Antibody changes against a DUF2846 domain-containing protein from Sphingomonadaceae

Target sequence: MIRSVAAAALLIAVPVSAQDAVPTEAEGKIVIYRGGSVWGAGVACPVRYEGKEVVELGRGKFAEWSVAPGRYILTNKTASVEVNVAAGETRYVRCQIKTGFMSGRADLQIVDRASFEDVQGDLERKDIAAR

Starting antibody Fv, numbered sequentially along each chain: VH: QVQLQQSGADLVRPGASVKLSCTASGFTFTSPHIHWVKQRPEQGLEWIGRIDLVDGSTKYAPKFQDKATLTADTSSNTAYLQLSSLTSEDTAVYYCGRRPRKGSWGQGTTLTVSS VL: DIVMTQSQKLMSTSVGDRVSITCKASQIVYNLLAWYQQKPGQSPKPLIYLASRRHTGVPDRFTGSGSGTDFTLTINNVQSDDLADYFCLQYLNNRLTFGAGTKLELK

This is the structural model for those sequences.
């Protein structure tokens, strides 16, 4: 007759501050930018979501799009990119005009923060509405 | 390692115009902006404007819109600052530079406006 | 027009001290904030870009912090070579505006 009852694992409930005034869930961001390259200078880069234009980027522009967390398929002309955005996360999309063979074609690429930071100081911010 | 070389000191009379130069070595098309900054003795730094060496577009601080003209010669990688209707208030050191990440400013050009 | 305010014009310090120089923007500038050092008769030298990134060759004792509107340059273990003017600048939208500067001198 031996009762080896290990001390009950103490489930420490993390105290949750009772703050009903906590703001809604944190938004994410999609930063969309186009560098200063001379190639395709007369060609715009429209970026669309669900068929509606979010922003149109000329040379040396960027836009910050505040969005709810979720999956976003961004398009222009013949290109598309899928961007998954978590709460509080910032994702980066580069628009690049392809010249030479297929003049006037805009391309969209997911890039890292470092790629944006490398050129950010040459860019002008263009406003877009939050979603 | 882009280096910016500025033109030498200049002494001019009131009412004249002057054109200062800034030549970039190793310049790239992906970071094409040259900024111009004025510094007077014992005073702060004032942004004059910037020029995009790829498309020639300019932006000016409101204070300098009627004083300064920015131009460029992309074949020589040279930016120019023209100052018109000079007064003693234009006596200063003038710097050209790239945005903060892209390195140092030029060595500065001292302009003296004196009768 | 974005105004940059450095509230202290002059700070007296001793070698080995820790000093903090502040800079406040009149509008949000995100992290597009730089710090420059200038010694008499010299061109300004870059210290910090993107609010917190040190330029190549800048000693670790220089640190930048802040975002949005409130920024700080901290100098740990001040050396005599650090005695200079320090100014912030913002570079949002291809426009620069400068703080008036903070002079750091020996006590």
């Amino acid at each position: 007759m031996i009762r080896s009852v290990a001390a009950a694992a103490l489930l420490i409930a993390v105290p949750v501050s009772a703050q009903d005034a906590v703001p809604t869930e944190a938004e994410g961001k999609i930063v969309i930018y186009r560098g200063g390259s001379v190639w395709g200078a007369g060609v715009a880069c429209p970026v669309r979501y669900e068929g509606k234009e979010v922003v149109e980027l000329g040379r040396g522009k960027f836009a910050e799009w505040s969005v709810a967390p979720g999956r976003y398929i961004l398009t222009n002309k013949t290109a598309s990119v899928e961007v998954n955005v978590a709460a509080g996360e910032t994702r980066y999309v580069r628009c690049q005009i392809k010249t030479g063979f297929m003049s006037g074609r805009a391309d969209l690429q997911i890039v890292d923060r470092a790629s944006f930071e490398d050129v950010q100081g040459d860019l002008e911010r263009k406003d877009i509405a939050a979603r | 390692q882009v280096q910016l070389q500025q033109s030498g000191a200049d002494l001019v009379r009131p009412g004249a115009s002057v054109k200062l130069s800034c030549t970039a070595s190793g310049f790239t098309f992906t970071s094409p902006h040259i900024h111009w900054v004025k510094q007077r003795p014992e005073q702060g730094l004032e942004w004059i404007g910037r020029i995009d060496l790829v498309d020639g577009s300019t932006k000016y601080a409101p204070k300098f819109q009627d004083k300064a003209t920015l131009t460029a010669d992309t074949s020589s990688n040279t930016a120019y600052l023209q100052l018109s209707s000079l007064t003693s208030e234009d006596t200063a050191v003038y710097y050209c530079g790239r945005r903060p990440r892209k390195g140092s400013w030029g060595q500065g050009t001292t302009l003296t406006v004196s009768s | 027009d974005i105004v940059m305010t450095q509230s202290q014009k002059l700070m007296s310090t001793s070698v080995g001290d820790r000093v903090s120089i502040t800079c406040k923007a009149s509008q949000i500038v995100y992290n597009l904030l730089a710090w420059y050092q200038q010694k008499p008769g010299q061109s300004p030298k870059p210290l910090i870009y993107l609010a917190s990134r040190r330029h190549t060759g800048v000693p670790d004792r220089f640190t930048g912090s802040g975002s949005g509107t409130d920024f700080t340059l901290t100098i740990n273990n001040v050396q005599s070579d650090d005695l200079a003017d320090y100014f912030c600048l913002q570079y949002l939208n291809n426009r620069l505006t400068f703080g008036a500067g903070t002079k750091l001198e020996l006590k």

All structures and binding outcomes here are computed predictions, not measurements.

1. Heavy-chain Asp52, in CDR-H2, forms a salt bridge with target Arg59, while nearby Val54 rests against target Val38 and Arg59. Do p.Asp52Tyr and p.Val54Leu compromise predicted binding? Yes, it is compromised, and the starting design stays. The mutant cannot be placed reliably on the target. Tyrosine lacks the charge that pairs with Arg59, a plausible cause, though the larger leucine may contribute.

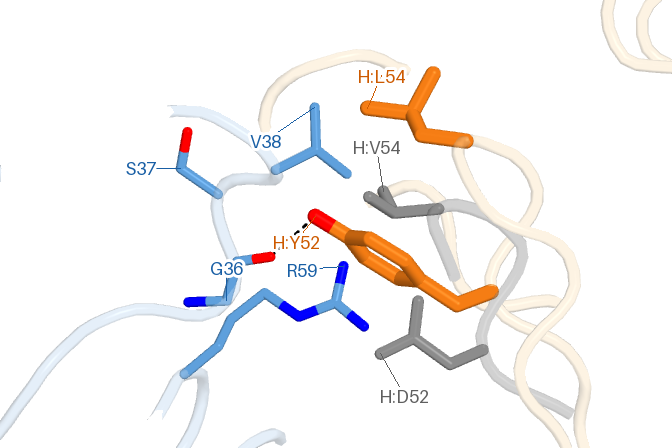
Heavy-chain p.Asp52Tyr and p.Val54Leu near target Val38 and Arg59, with old side chains gray, new ones orange and target residues blue. Each close-up shows one of several predicted models, with close polar atoms joined by dashes; the text goes by what most predictions agree on, which may be fewer bonds.

2. Heavy-chain Lys59 makes a salt bridge with target Glu124, and light-chain Leu32, in CDR-L1, lies against target Gln120. For predicted binding, is heavy-chain p.Lys59Tyr with light-chain p.Leu32Phe an upgrade or a downgrade? A downgrade from the starting design, with no dependable binding position. Either the missing positive charge or the bulkier ring beside the target's helix could be responsible.

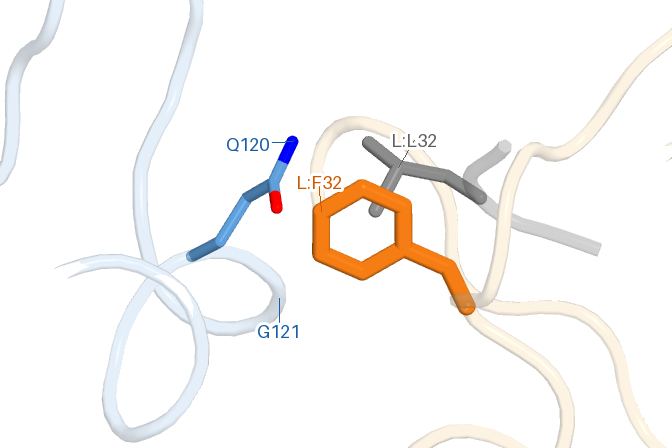
Light-chain p.Leu32Phe beside target Gln120 and Gly121.

3. Heavy-chain Pro32, in CDR-H1, grazes target Arg59, and light-chain Arg53, in CDR-L2, pairs its charge with target Glu117. Do heavy-chain p.Pro32Ser and light-chain p.Arg53Tyr make a better or a worse predicted binder? A worse one, so the starting design remains. The modelled complex is too uncertain to show new contacts. Tyrosine cannot replace the salt bridge to this acidic helix, and serine may also loosen the heavy-chain loop.

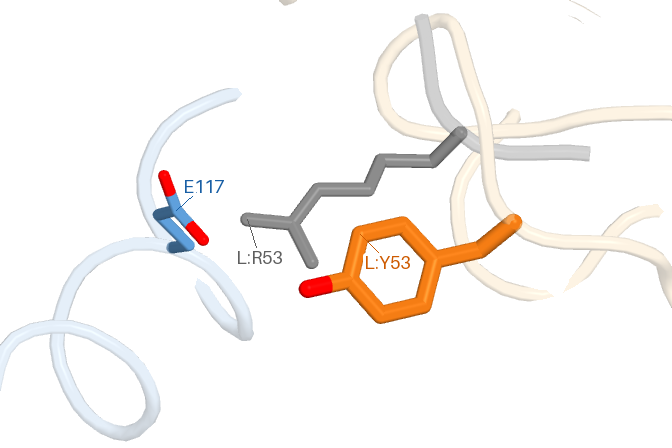
Light-chain p.Arg53Tyr beside target Glu117.

4. Heavy-chain His33 sits against target Asp122. Heavy-chain Arg99, in CDR-H3, forms a salt bridge with that aspartate, presses on target Gly121 and hydrogen-bonds to the backbone of target Asp118. Would p.His33Ile and p.Arg99Ser strengthen the predicted grip? Yes, and this becomes the best design so far. Ile33 still meets Asp122, Ser99 only brushes it, and light-chain Asn94 loses a hydrogen bond to the backbone of target Leu123. These contacts do not explain the gain, although removing a long side chain may let the helix settle more comfortably.

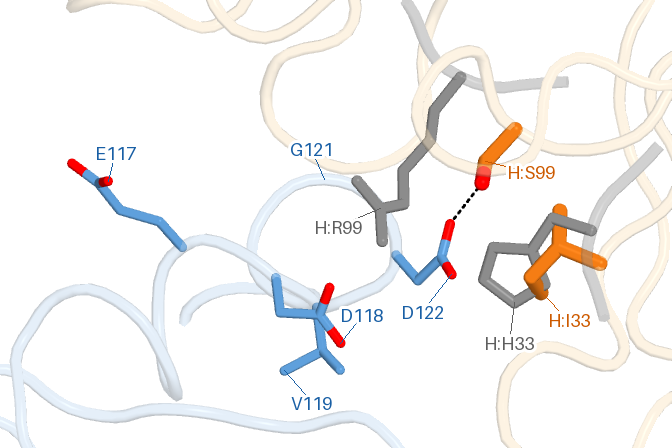
Heavy-chain p.Arg99Ser and p.His33Ile near target Asp118, Gly121 and Asp122.

5. Heavy-chain Pro32 now lightly touches target Gly36 and Arg59, while light-chain Leu32 still meets target Gln120. Do heavy-chain p.Pro32Tyr and light-chain p.Leu32Phe compromise predicted binding relative to the best design so far? Yes, severely, and the pair is dropped. No trustworthy complex emerges. Both changes add an aromatic ring, but p.Leu32Phe has now appeared in two losing mutants, which suggests crowding near Gln120.

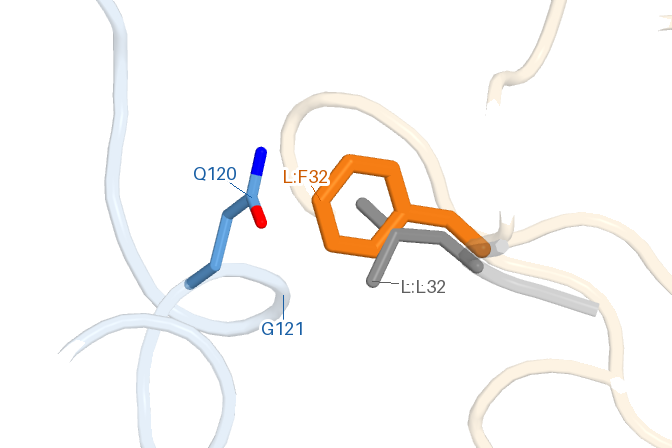
Light-chain p.Leu32Phe near target Gln120 and Gly121, with the mutant overlaid on the earlier design's pose.

6. Heavy-chain Pro100, in CDR-H3, has no consistent target contact. If p.Pro100Ser were made along with heavy-chain p.Pro32Tyr and light-chain p.Leu32Phe, at the same sites near target Gly36 and Gln120, would you expect a stronger or weaker binder? The prediction is much weaker than mutant 4, which stays. The placement is again uncertain. Any flexibility serine adds fails to rescue the two aromatic changes, so this says little about serine itself.

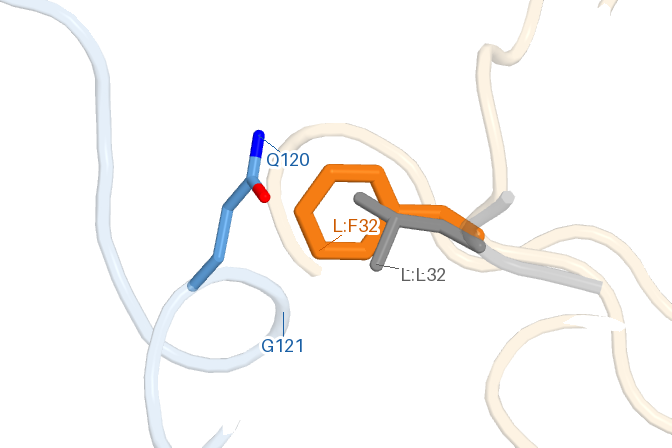
Light-chain p.Leu32Phe in this triple mutant, overlaid on the earlier design's pose beside target Gln120 and Gly121.

7. Light-chain Leu32 and Tyr91, the latter in CDR-L3, lie against target Gln120 and Gly121 respectively. Do p.Leu32Phe and p.Tyr91Phe compromise predicted binding? Yes, it falls below that of mutant 4, which is retained, and no clear binding arrangement is found. Position 91 keeps its ring but loses its hydroxyl, which may matter. The recurring phenylalanine at 32 remains a suspect, though it is never tested alone.

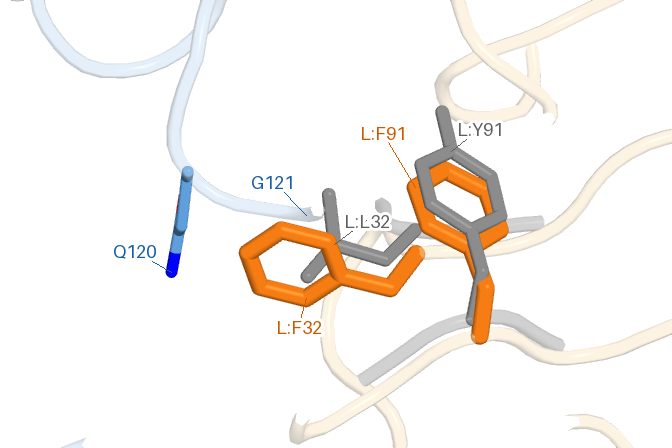
Light-chain p.Leu32Phe and p.Tyr91Phe near target Gln120 and Gly121, overlaid on the earlier design's pose.

8. In CDR-H1, heavy-chain Phe29 skims target Ser37 and Val38, and Thr30 makes no regular contact. For predicted binding, is p.Phe29Tyr with p.Thr30Asn an upgrade or a downgrade? Neither; it is a sideways move, and mutant 4 stays. Tyr29 brushes target Gly36, Ser37 and Val38, while Asn30 just reaches target Asp122. Both remain at the fringe, which probably explains why their added polar groups accomplish little.

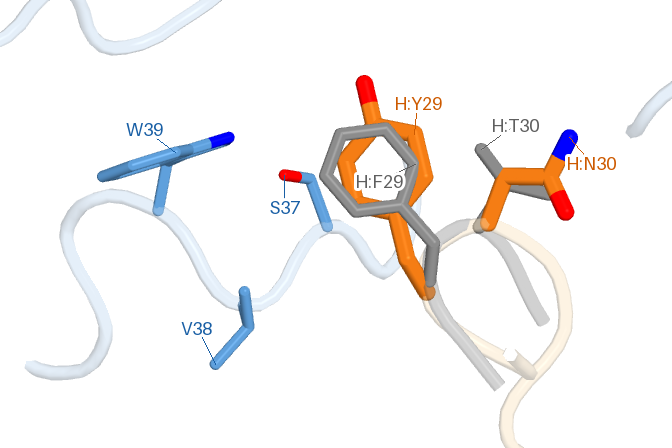
Heavy-chain p.Phe29Tyr and p.Thr30Asn near target Ser37, Val38 and Trp39.

9. Heavy-chain Arg50 has no lasting target contact, light-chain Leu50 rests on target Glu117, and light-chain Asn93 grazes the target loop from Leu123 to Arg125. Does heavy-chain p.Arg50Tyr, with light-chain p.Leu50Gln and p.Asn93Ser, make a better or a worse predicted binder? A far worse one, and none of these changes is kept. The model cannot settle on a complex. Lost nonpolar packing, a shorter reach toward the loop or disturbed support within the antibody could each contribute.

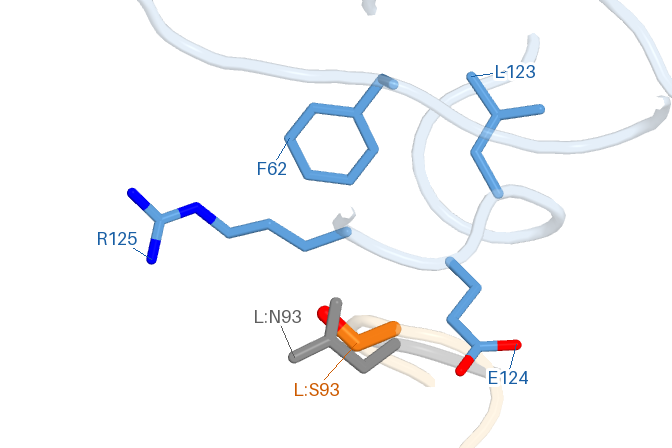
Light-chain p.Asn93Ser near target Leu123, Glu124 and Arg125.

10. Heavy-chain Thr30 still has no firm contact, while heavy-chain Val54 leans on target Val38 and Arg59. Would p.Thr30Ser and p.Val54Gln strengthen the predicted grip? Yes, and both join the best design so far. Gln54 lies against Val38 and hydrogen-bonds to its backbone, while Ser30 skims target Gly36, Val119 and Asp122. Heavy-chain Ser99 closes on target Gly121 and heavy-chain Lys102 bonds to the backbone of target Asp118, although light-chain Asn94 packs less against Asp122. Glutamine plausibly helps because its amide can engage exposed loop backbone, which valine and leucine side chains cannot, but Ser30 may share the credit.

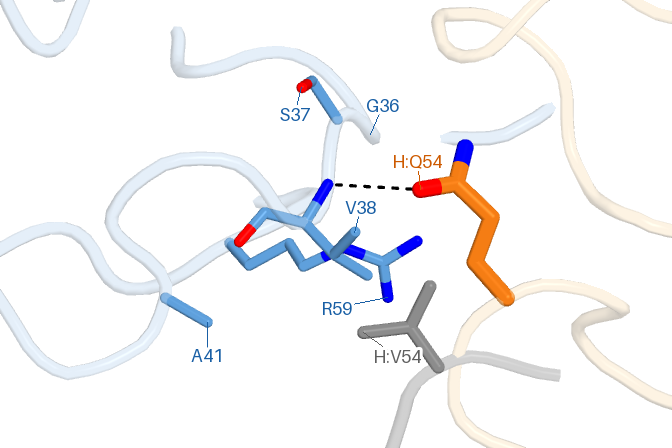
Heavy-chain p.Val54Gln near target Gly36, Ser37, Val38 and Arg59.

11. Heavy-chain Ile33 contacts target Asp122, heavy-chain Arg50 just reaches target Glu124, and light-chain Asn93 hydrogen-bonds to the backbone of target Arg125. Do heavy-chain p.Ile33Gly and p.Arg50Lys, with light-chain p.Asn93Gly, compromise predicted binding relative to the best design so far? Yes, greatly, so mutant 10 stands. No credible placement results. Lysine preserves the charge, but the glycines remove contacting side chains and add backbone freedom, probably leaving the binding surface poorly shaped.

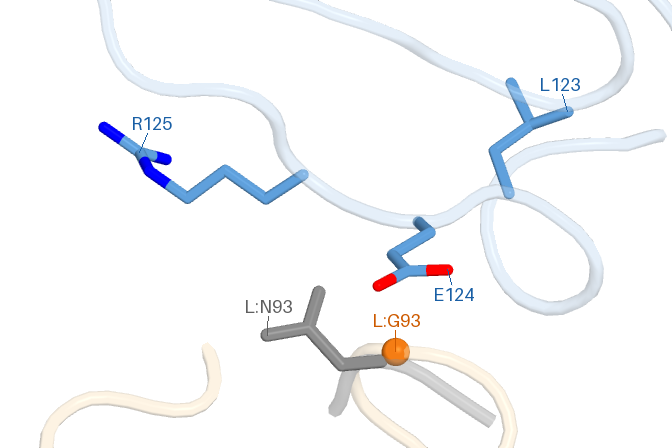
Light-chain p.Asn93Gly beside target Leu123, Glu124 and Arg125.

12. Heavy-chain Phe29 makes glancing contact with target Gly36 and Ser37, and heavy-chain Pro100 has no stable contact. If p.Phe29Ser and p.Pro100Ser were made, would you expect a stronger or weaker binder? Stronger, by prediction, and both are carried forward. Ser100 lightly touches target Glu117, Asp118 and Gly121. The heavy-chain backbone gains hydrogen bonds from Ser29 to target Ser37, Ser30 to Gly36, Ile33 to Asp122 and Arg101 to Glu117. Meanwhile, heavy-chain Ser99 loses its hold on Gly121 and Asp122, and Lys102 its hydrogen bond to Asp118. Small serines may let both loops bring their backbones closer to the target.

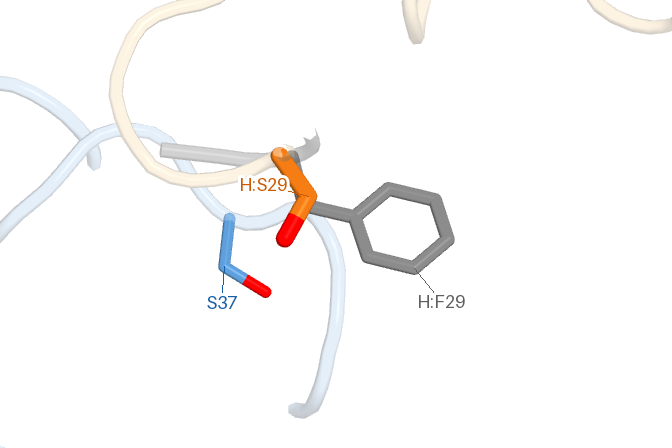
Heavy-chain p.Phe29Ser beside target Ser37.

13. Heavy-chain Ser100 sits at the edge of the target helix, and light-chain Leu50 covers target Glu117 and Gln120. Do heavy-chain p.Ser100Tyr and light-chain p.Leu50Val compromise predicted binding? Yes, by a wide margin, so mutant 12 stays. Tyr100 presses on target Gly121, while Val50 keeps only Glu117. Light-chain Leu32 gains contact with Gln120, and light-chain Asn94 bonds to the Gly121 backbone, but the backbone hydrogen bonds of heavy-chain Ser29, Ile33 and Arg101 disappear. The large ring may displace the helix while the shorter valine covers less of it.

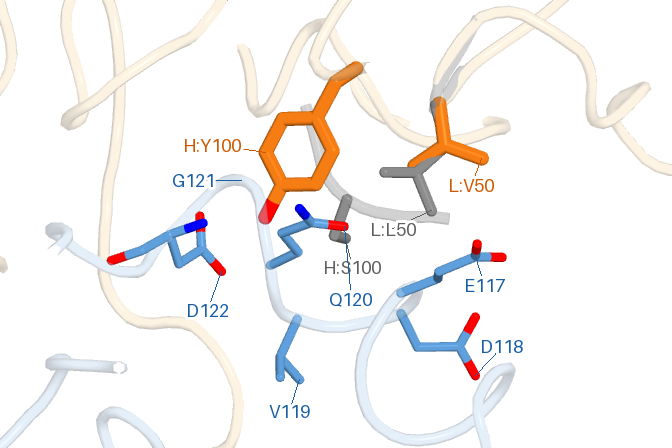
Heavy-chain p.Ser100Tyr and light-chain p.Leu50Val along target Glu117 to Asp122, with the old binder overlaid on the new pose.

14. Heavy-chain Asp55 forms a salt bridge with target Arg59. Light-chain Asn93 lies against target Glu124 and hydrogen-bonds to the backbone of target Arg125. For predicted binding, is heavy-chain p.Asp55Thr with light-chain p.Asn93Gln an upgrade or a downgrade? A large downgrade, leaving mutant 12 in place, and the docking is unreliable. Threonine gives up the negative charge facing Arg59, and glutamine may hold its amide too far out for the loop.

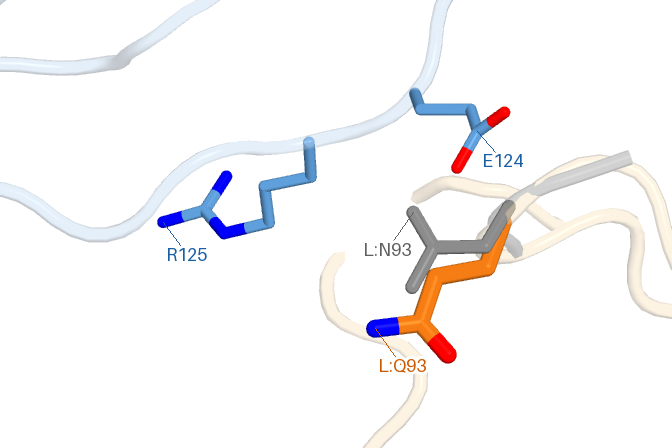
Light-chain p.Asn93Gln near target Glu124 and Arg125, overlaid on the earlier design's pose.

15. Heavy-chain Pro32 rests on target Gly36. Light-chain Tyr49, a framework residue, touches and hydrogen-bonds to target Glu117, and light-chain Asn94 bonds to the backbone of target Asp122. Does heavy-chain p.Pro32Tyr, with light-chain p.Tyr49Phe and p.Asn94Ile, make a better or a worse predicted binder? A better one, and all three are kept. Tyr32 covers target Gly36 and Ser37, and its backbone bonds to Asp122. Phe49 spans Glu117 and Gln120, Ile94 lies along Asp122 to Glu124, and light-chain Leu32 reaches target Arg125. Broader packing seems to outweigh lost hydrogen bonds, including those of heavy-chain Ser29, Ser30 and Ile33. The earlier losses with p.Pro32Tyr may therefore reflect its partner, light-chain p.Leu32Phe, or the different surrounding residues.

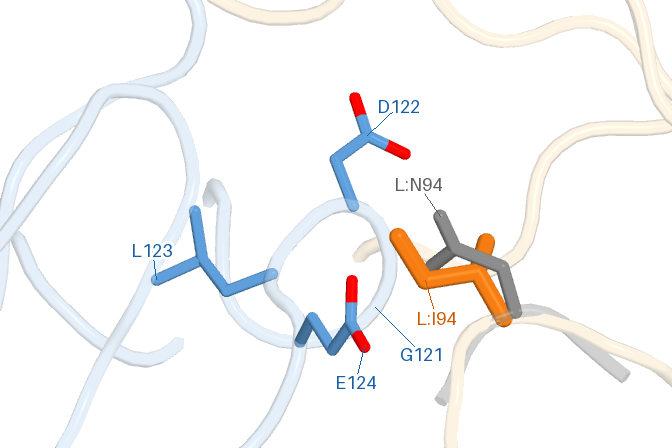
Light-chain p.Asn94Ile beside target Gly121, Asp122, Leu123 and Glu124.

Mutant 15 is the best overall, with a confidently modelled interface and far better predicted binding than the start. It combines the changes of mutants 4, 10, 12 and 15.

Final sequence: VH: QVQLQQSGADLVRPGASVKLSCTASGFTSSSYIIHWVKQRPEQGLEWIGRIDLQDGSTKYAPKFQDKATLTADTSSNTAYLQLSSLTSEDTAVYYCGRSSRKGSWGQGTTLTVSS VL: DIVMTQSQKLMSTSVGDRVSITCKASQIVYNLLAWYQQKPGQSPKPLIFLASRRHTGVPDRFTGSGSGTDFTLTINNVQSDDLADYFCLQYLNIRLTFGAGTKLELK

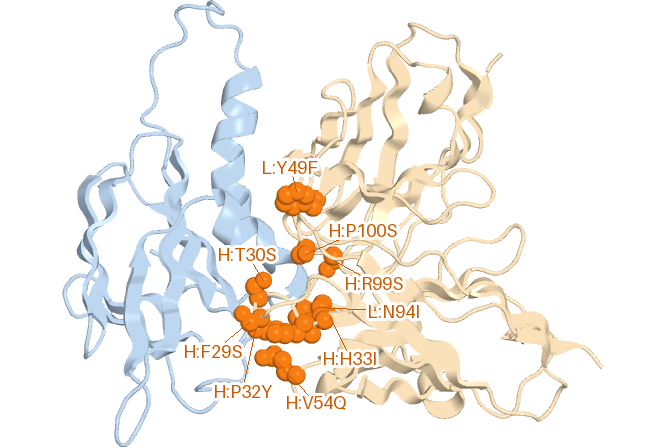
The whole final complex, with the target pale blue, the binder pale orange and side chains that differ from the start as orange spheres.

The predictions favor a binder that holds the target helix around Glu117 to Asp122 with complementary charge and close packing. Light-chain Arg53 and heavy-chain Arg101 pair with Glu117 and Asp118. Light-chain Phe49, Leu50 and Tyr91 supply nonpolar or aromatic surface around Gln120, with Tyr91 also hydrogen-bonding to it. Heavy-chain Ser31, Tyr32 and Ile33 meet Asp122, and small serines suit heavy-chain positions 99 and 100.

Beside the helix, the predictions favor acidic heavy-chain Asp52 and Asp55 facing target Arg59, and the amide of heavy-chain Gln54 on the backbone of target Gly36 and Val38. Light-chain Ile94, Tyr30 and Leu32 cover the target stretch from Asp122 to Arg125.

They disfavor removing the charges that face target Arg59 or Glu117, putting phenylalanine at light-chain 32, tyrosine at heavy-chain 100 or glycine at heavy-chain 33, and replacing light-chain Leu50, light-chain Asn93 or heavy-chain Arg50. Every mutant combines changes, so each of these single-position preferences is an inference.